# Mutational analysis of a minibinder against a bacterial response regulator receiver

The starting design was a helical minibinder of 79 residues, modelled against a bacterial response regulator receiver protein.

Target sequence: MGGVNFPVALKKSVFRNRKKKIHMRIMLVEDNDIFRETFKEELLGRLPSMIVKEAANGEEVIQKLNGFAPQIIFMDLNLPGENGFQLTQKIKAQFPNVRIALLTSFDFPECRQAAVQYGAERYFVKDSFSWDEIEEFIKGHSA

Starting design: MRRLRRLLRRLRRSREPRPSRRFVRDFLRAFTEEATGDDAAAAIDALLAERDRRYGDGDPAKMDPNLNIAISVVEALAQ

Modelled complex:
Amino acid sequence: MGGVNFPVALKKSVFRNRKKKIHMRIMLVEDNDIFRETFKEELLGRLPSMIVKEAANGEEVIQKLNGFAPQIIFMDLNLPGENGFQLTQKIKAQFPNVRIALLTSFDFPECRQAAVQYGAERYFVKDSFSWDEIEEFIKGHSA
Amino acid sequence: MRRLRRLLRRLRRSREPRPSRRFVRDFLRAFTEEATGDDAAAAIDALLAERDRRYGDGDPAKMDPNLNIAISVVEALAQ
């Protein structure tokens, strides 16, 4: 620690060490490896304290739910086997406090309407979402 | 129901192995604009019958996601 401003930097470091680390557990459900890896990298670059677990299909989601206990799930609609609507409904029935946002290529009003009925809190379109909206969703509180 | 019936007939007669995203969009729009009461139930039944015809004995992993998504949406909208 050299330099003239290190007393201030040391105080900032002490404050940061005394703050509780908040480790939000996020599950990212997506079968496209490139999109899934890219989204995870950007998410952790913006929010490095997040803990991210990946799943490529409904079977992996169900297998990982209890052990990981995610607080937030980003759910693709277009999954092999059970689709993201079916998985959302199943998860919300068992874990009503898990917050689920759809993250999908489907930008149809009818899909947005259906998402509410299946229990999704938010609907993000892969081609047009903003990271500000993603971060606001993550930082928001369940009603 | 004219557009919805035409889309269902096109789906049944299609030589394509899987319905397109465009079909899903057009079907869902026609469903919300045209299907009420008994007509909505009939449209849902037609989609389920077509899913069974295409995939009834098949591997679930081979089921077309677009048809399955369309079914999930119309079931939610009919509630």
């Amino acid at each position: 620690m050299g330099g003239v401003n290190f007393p201030v930097a040391l105080k900032k470091s002490v404050f940061r060490n005394r703050k509780k680390k908040i480790h939000m557990r996020i599950m990212l459900v997506e079968d496209n490896d490139i999109f899934r890896e890219t989204f995870k990298e950007e998410l952790l670059g913006r929010l490095p304290s997040m803990i991210v677990k990946e799943a490529a299909n409904g079977e992996e989601v169900i297998q990982k739910l209890n052990g990981f206990a995610p607080q937030i799930i980003f759910m693709d609609l277009n999954l092999p086997g059970e689709n993201g609507f079916q998985l959302t409904q199943k998860i919300k029935a068992q874990f009503p406090n898990v917050r689920i946002a759809l993250l999908t290529s489907f930008d149809f009003p009818e899909c947005r309407q259906a998402a509410v009925q299946y229990g999704a809190e938010r609907y993000f379109v892969k081609d047009s979402f903003s990271w500000d909206e993603i971060e606001e969703f993550i930082k928001g509180h369940s009603a | 129901m004219r557009r919805l019936r035409r889309l269902l007939r096109r789906l049944r007669r299609s030589r394509e192995p899987r319905p397109s995203r465009r079909f899903v969009r057009d079907f869902l729009r026609a469903f919300t604009e045209e299907a009420t009461g008994d007509d909505a139930a009939a449209a849902i039944d037609a989609l389920l019958a077509e899913r069974d015809r295409r995939y009834g004995d098949g591997d679930p992993a081979k089921m077309d996601p677009n048809l399955n998504i369309a079914i999930s949406v119309v079931e939610a909208l009919a509630q």

Binder helix 2 placed R21, V24, R25 and L28 along the target stretch from S105 to E110. Helix 4 ran from the target loop around N78, past N83 and F85, to the target helix bearing A114 and Y118.

All structures were computed, and every statement about binding is a prediction drawn from the modelled interface, not a measurement. Each round mutated the best design so far, called the reference, and was compared with it.

## Round 1: I69S

I69S, in binder helix 4, decreased predicted affinity. Isoleucine had rested against target L77, N78, N83 and F106, whereas serine only formed a hydrogen bond with N78. That bond probably could not make up for the lost nonpolar packing.

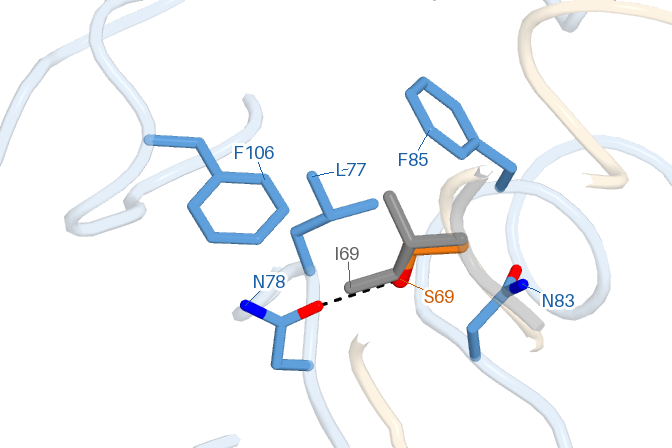
I69S near target L77, N78, N83 and F106, with the old side chain gray, the new one orange and target residues blue. Each close-up shows one of several predicted models, with close polar atoms joined by dashes; the discussion ignores those that don't recur across predictions.

## Round 2: L28M and A76F

Predicted affinity fell sharply with L28M and A76F. In helix 2, methionine added target F108 and C111 to leucine's contact with E110. In helix 4, phenylalanine reached target Q113 but lost Y118, while binder V24 and L77 also lost contacts. The ring may have been too bulky, although neither mutation was tested alone.

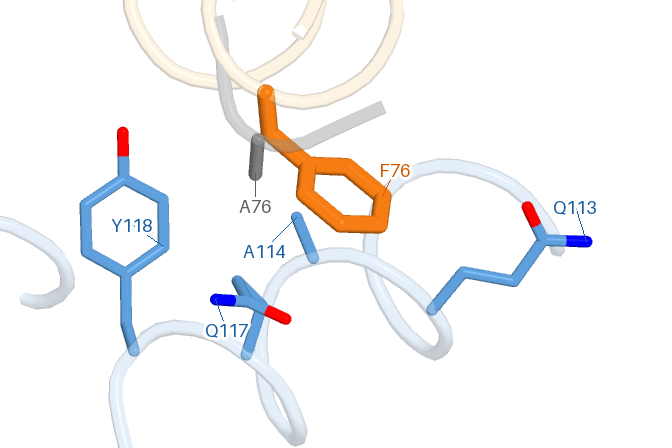
A76F beside target Q113, A114, Q117 and Y118.

## Round 3: R2S and P65Q

R2S with P65Q left predicted affinity essentially unchanged. Binder position 2, in helix 1, made no lasting target contact in either form. In helix 4, glutamine kept proline's contact with target N78 and hydrogen-bonded to the L79 backbone, without evident benefit. The starting design remained the reference.

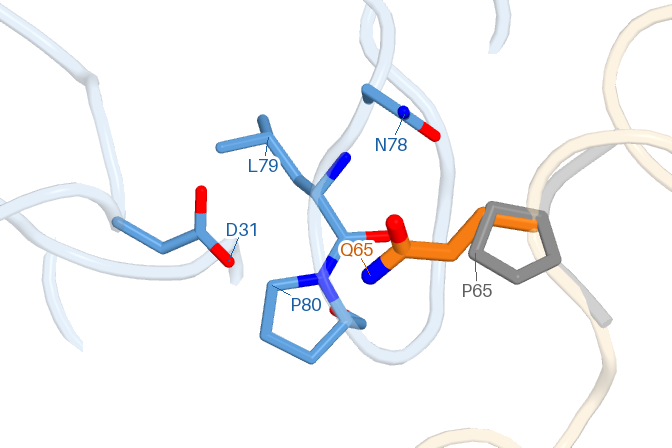
P65Q with target D31, N78, L79 and P80.

## Round 4: T32I and N66R

Combining T32I and N66R produced a large decrease in predicted affinity. In helix 2, isoleucine leaned on target E110, which threonine had only grazed, while binder L28 traded E110 for F108. In helix 4, arginine lost asparagine's faint contact with target F106, and binder I69 left target L77. Disturbed packing may have outweighed gains that included a salt bridge from binder R21 to target D127.

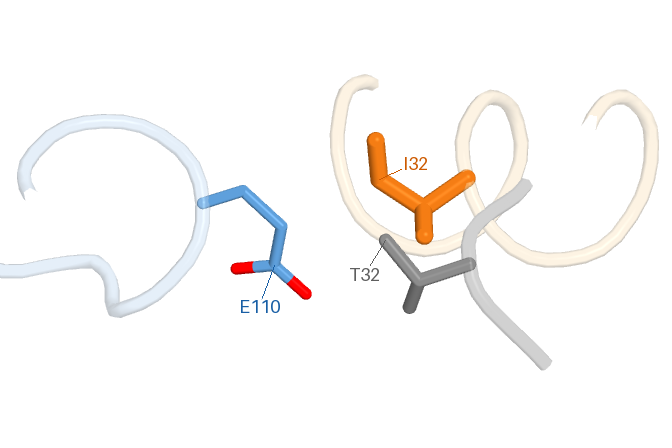
T32I next to target E110.

## Round 5: E75M and A76P

The helix 4 pair E75M and A76P lowered predicted affinity. Methionine lost glutamate's marginal contact with target Y118. Proline retained Y118 but gave up alanine's contacts with A114 and Q117, and binder L77 separated from target E110 and Q113. Proline lacks a backbone NH for helical hydrogen bonding and may have distorted this end of the helix.

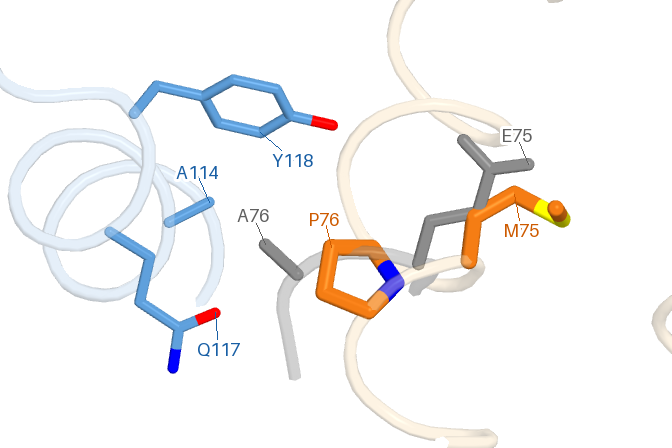
A76P and E75M near target A114, Q117 and Y118.

## Round 6: R25M and N66M

With R25M and N66M, predicted affinity declined. Methionine 25, in helix 2, lay against target F108 as arginine had, and methionine 66 engaged target F106 more fully than asparagine. These contacts did not explain the decrease.

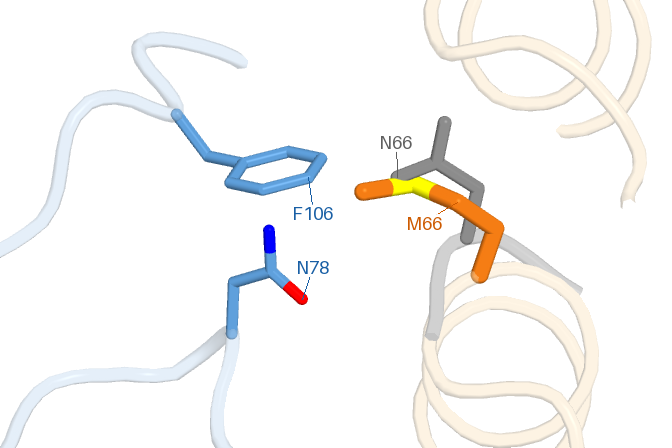
N66M with target N78 and F106.

## Round 7: R25F

R25F alone also decreased predicted affinity. Phenylalanine preserved the contact with target F108, and binder T32 and N68 gained interactions, so the contacts gave no clear cause. Arginine's positive charge may suit a target region where F108 lies near the acidic D107 and E110.

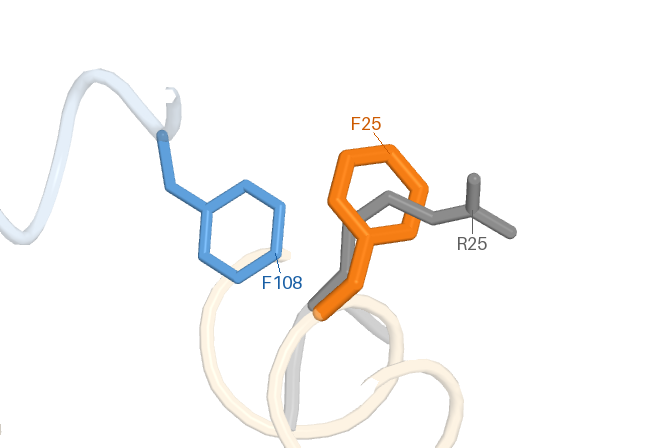
R25F against target F108.

## Round 8: P65V and N68I

Predicted affinity dropped when P65V was paired with N68I. Valine, like proline, touched target N78. Asparagine 68 had hydrogen-bonded to the target G81 backbone, N83 and Q86, but isoleucine only brushed the last two, and binder I69 lost target N78. A nonpolar side chain may fit this polar patch poorly, though its effect was not isolated.

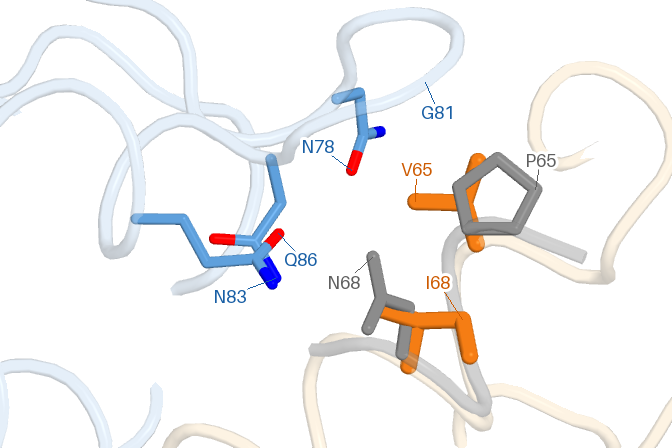
N68I and P65V near target N78, G81, N83 and Q86.

## Round 9: R21Q and N66P

R21Q together with N66P reduced predicted affinity. In helix 2, glutamine stayed against target F106 but lacked arginine's hydrogen bond to the S105 backbone. Proline 66 moved into fuller contact with target F106. The missing bond or the proline's backbone restraint could have been responsible.

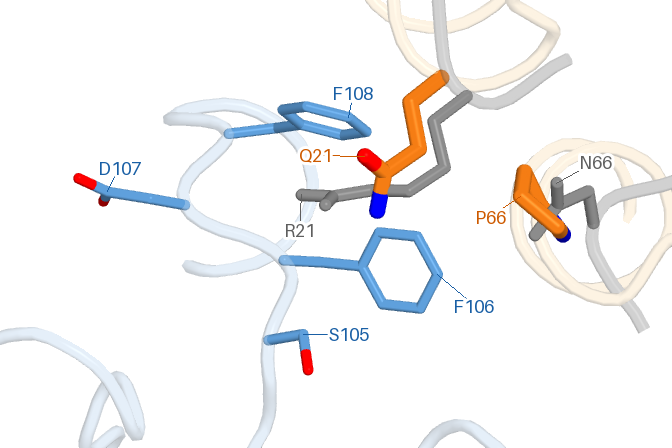
R21Q and N66P by target S105, F106, D107 and F108.

## Round 10: R21K and I69W

A decrease in predicted affinity followed R21K and I69W. Lysine exchanged the hydrogen bond to target S105 for a salt bridge with D127. Tryptophan kept target F106 but turned from L77, N78 and N83 toward F85 and C111, while binder V73 lost most of its contacts. The large ring may have crowded the interface, and a new salt bridge from binder R18 to target D31 did not rescue the design.

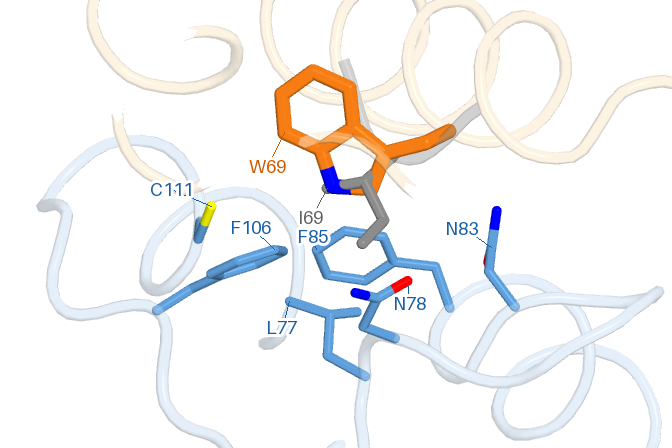
I69W among target L77, N78, N83, F85, F106 and C111.

## Round 11: R25M and I69V

R25M and I69V gave lower predicted affinity. Methionine again maintained contact with target F108. Valine, one carbon smaller than isoleucine, held target L77 and F106 but no longer reached N78 or N83. This was consistent with an underfilled site, although the loss of arginine 25 may also have mattered.

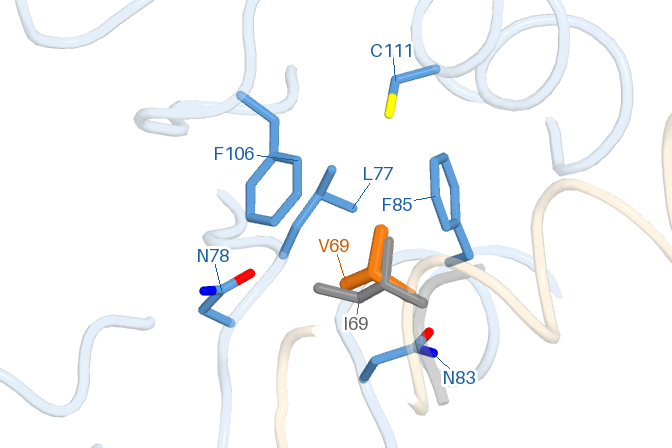
I69V among target L77, N78, N83 and F106.

## Round 12: P65R

P65R increased predicted affinity. Proline had touched only target N78. Arginine formed a salt bridge with target D31, hydrogen-bonded to the side chain and backbone of N78, and extended along L79 and P80. Its length and positive charge appeared well matched to this loop and the nearby acid. The variant became the reference.

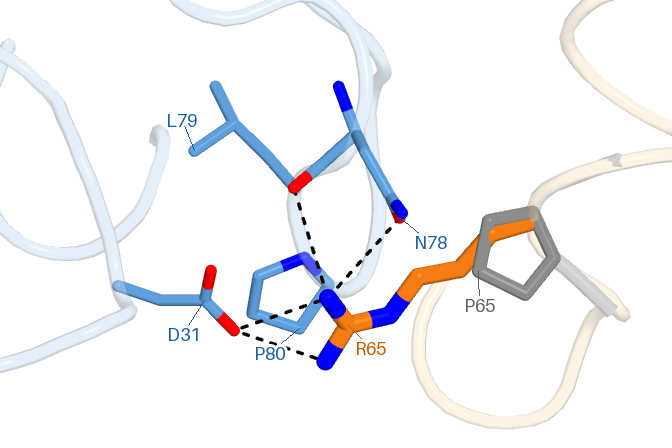
P65R with target D31, N78, L79 and P80.

## Round 13: S72K and V73Y

Predicted affinity decreased steeply with S72K and V73Y, both in helix 4. Serine had hydrogen-bonded to target N83 and Y118 and nestled against F85, whereas lysine kept N83 but turned toward the L79 and E82 backbones. Tyrosine retained valine's target partners, F85, E110, C111 and A114. The binder shifted, however, and its R65 lost the salt bridge to target D31, suggesting that the larger pair did not fit the original pose.

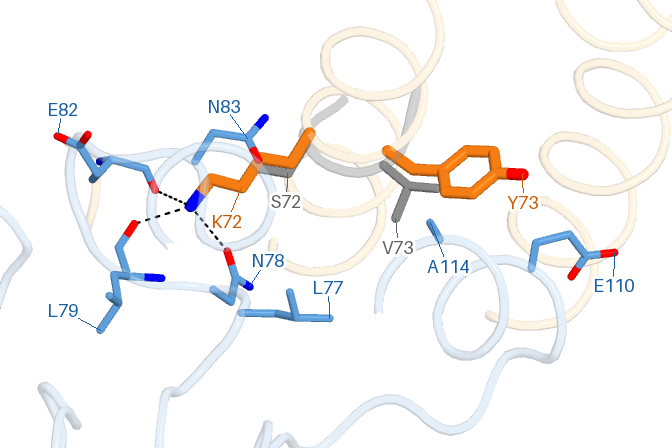
S72K and V73Y near target L79, E82, N83, E110 and A114, with the old binder laid onto the new pose.

## Round 14: R65E

The charge reversal R65E decreased predicted affinity. Glutamate still hydrogen-bonded to target N78 and touched L79, but the salt bridge gave way to a negative charge close to D31. Repulsion probably compounded the loss of that bridge.

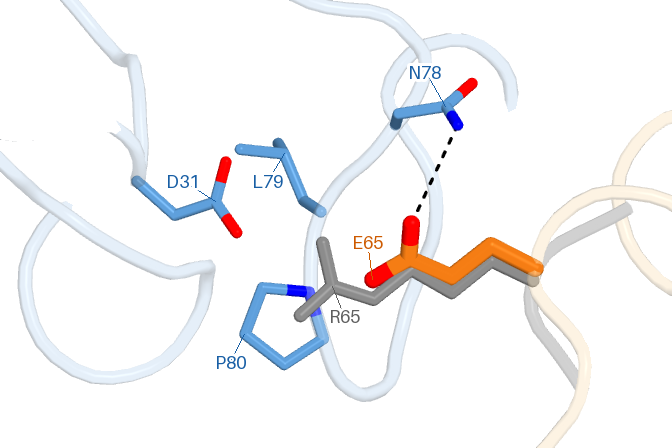
R65E facing target D31, N78, L79 and P80.

## Round 15: D52R and V73A

Predicted affinity rose with D52R and V73A. Binder position 52, in helix 3, stayed clear of the target. Alanine 73 only skimmed target F85 and A114, giving up most of valine's packing. Binder V24 regained target F106 and binder I69 regained target N78, while binder N68 lost its side-chain hydrogen bonds. The smaller residue may have let the helices settle, or the charge change may have helped, but the contacts did not establish a cause. Both mutations joined R65 in the reference.

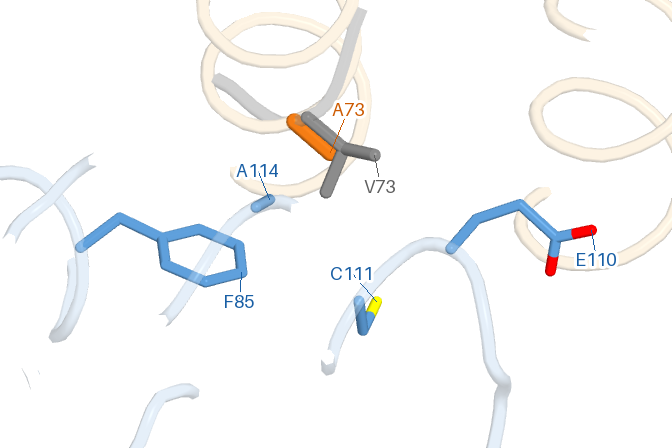
V73A near target F85, E110, C111 and A114.

## Round 16: R65Q

R65Q brought predicted affinity down. Glutamine touched target N78 and L79 and hydrogen-bonded to the L79 backbone, as in round 3, but lacked arginine's bonds to D31 and N78. A neutral polar group evidently could not replace them.

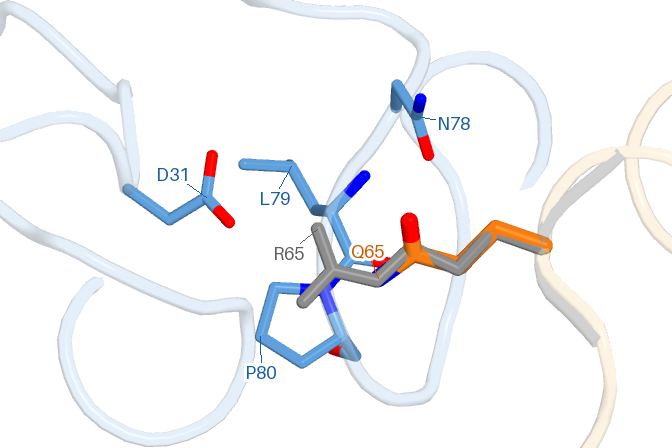
R65Q beside target D31, N78, L79 and P80.

## Round 17: E75Y and A76N

E75Y with A76N caused a large fall in predicted affinity. Tyrosine lost glutamate's slight contact with target Y118. Asparagine hydrogen-bonded to Y118 and kept Q117, but lost A114. As in rounds 2 and 5, replacing binder A76 coincided with a decrease, suggesting a close fit for alanine, though each variant carried another mutation.

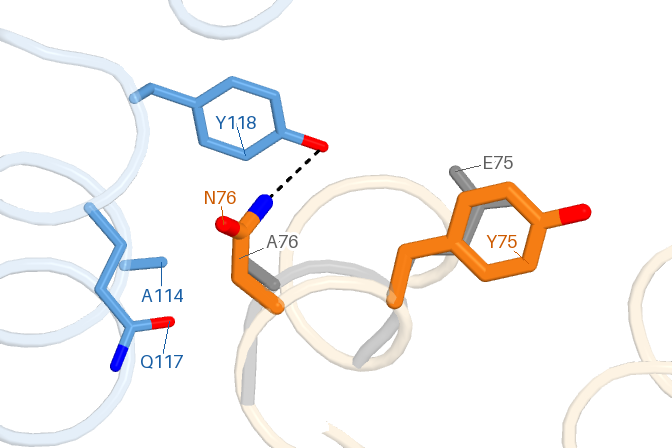
A76N and E75Y near target A114, Q117 and Y118.

## The final design

The best design came from round 15 and carried D52R, P65R and V73A. Its predicted affinity was far higher than at the start, and its interface was modelled with confidence.

Final design: MRRLRRLLRRLRRSREPRPSRRFVRDFLRAFTEEATGDDAAAAIDALLAERRRRYGDGDPAKMDRNLNIAISAVEALAQ

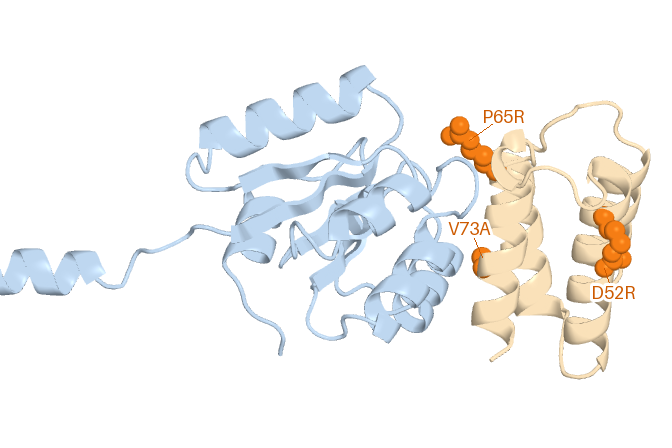
The final complex, with the target pale blue, the binder pale orange and side chains differing from the start as orange spheres.

## What the predictions favored

The clearest preference was for a long, positive side chain at binder position 65, where arginine engaged target D31 and the N78 loop and outperformed proline, glutamine and glutamate. At binder position 69, the predictions favored isoleucine, a medium-sized hydrophobe resting between target L77 and F106.

Small residues appeared to suit the following turns of helix 4: binder S72 hydrogen-bonded to target N83 and Y118, and binder A76 fitted against target A114, Q117 and Y118. Alanine at binder position 73 was favored only in combination with D52R. On helix 2, the favored arrangement kept R21 bonded to the target S105 backbone, R25 against target F108, and the nonpolar V24 and L28 along target F106, F108 and E110.

The predictions argued against an acid near target D31, a hydrophobic replacement for binder R25, and, more tentatively, bulky residues at binder positions 69, 72, 73 and 76 or proline at 76. Added contacts alone did not reliably raise predicted affinity.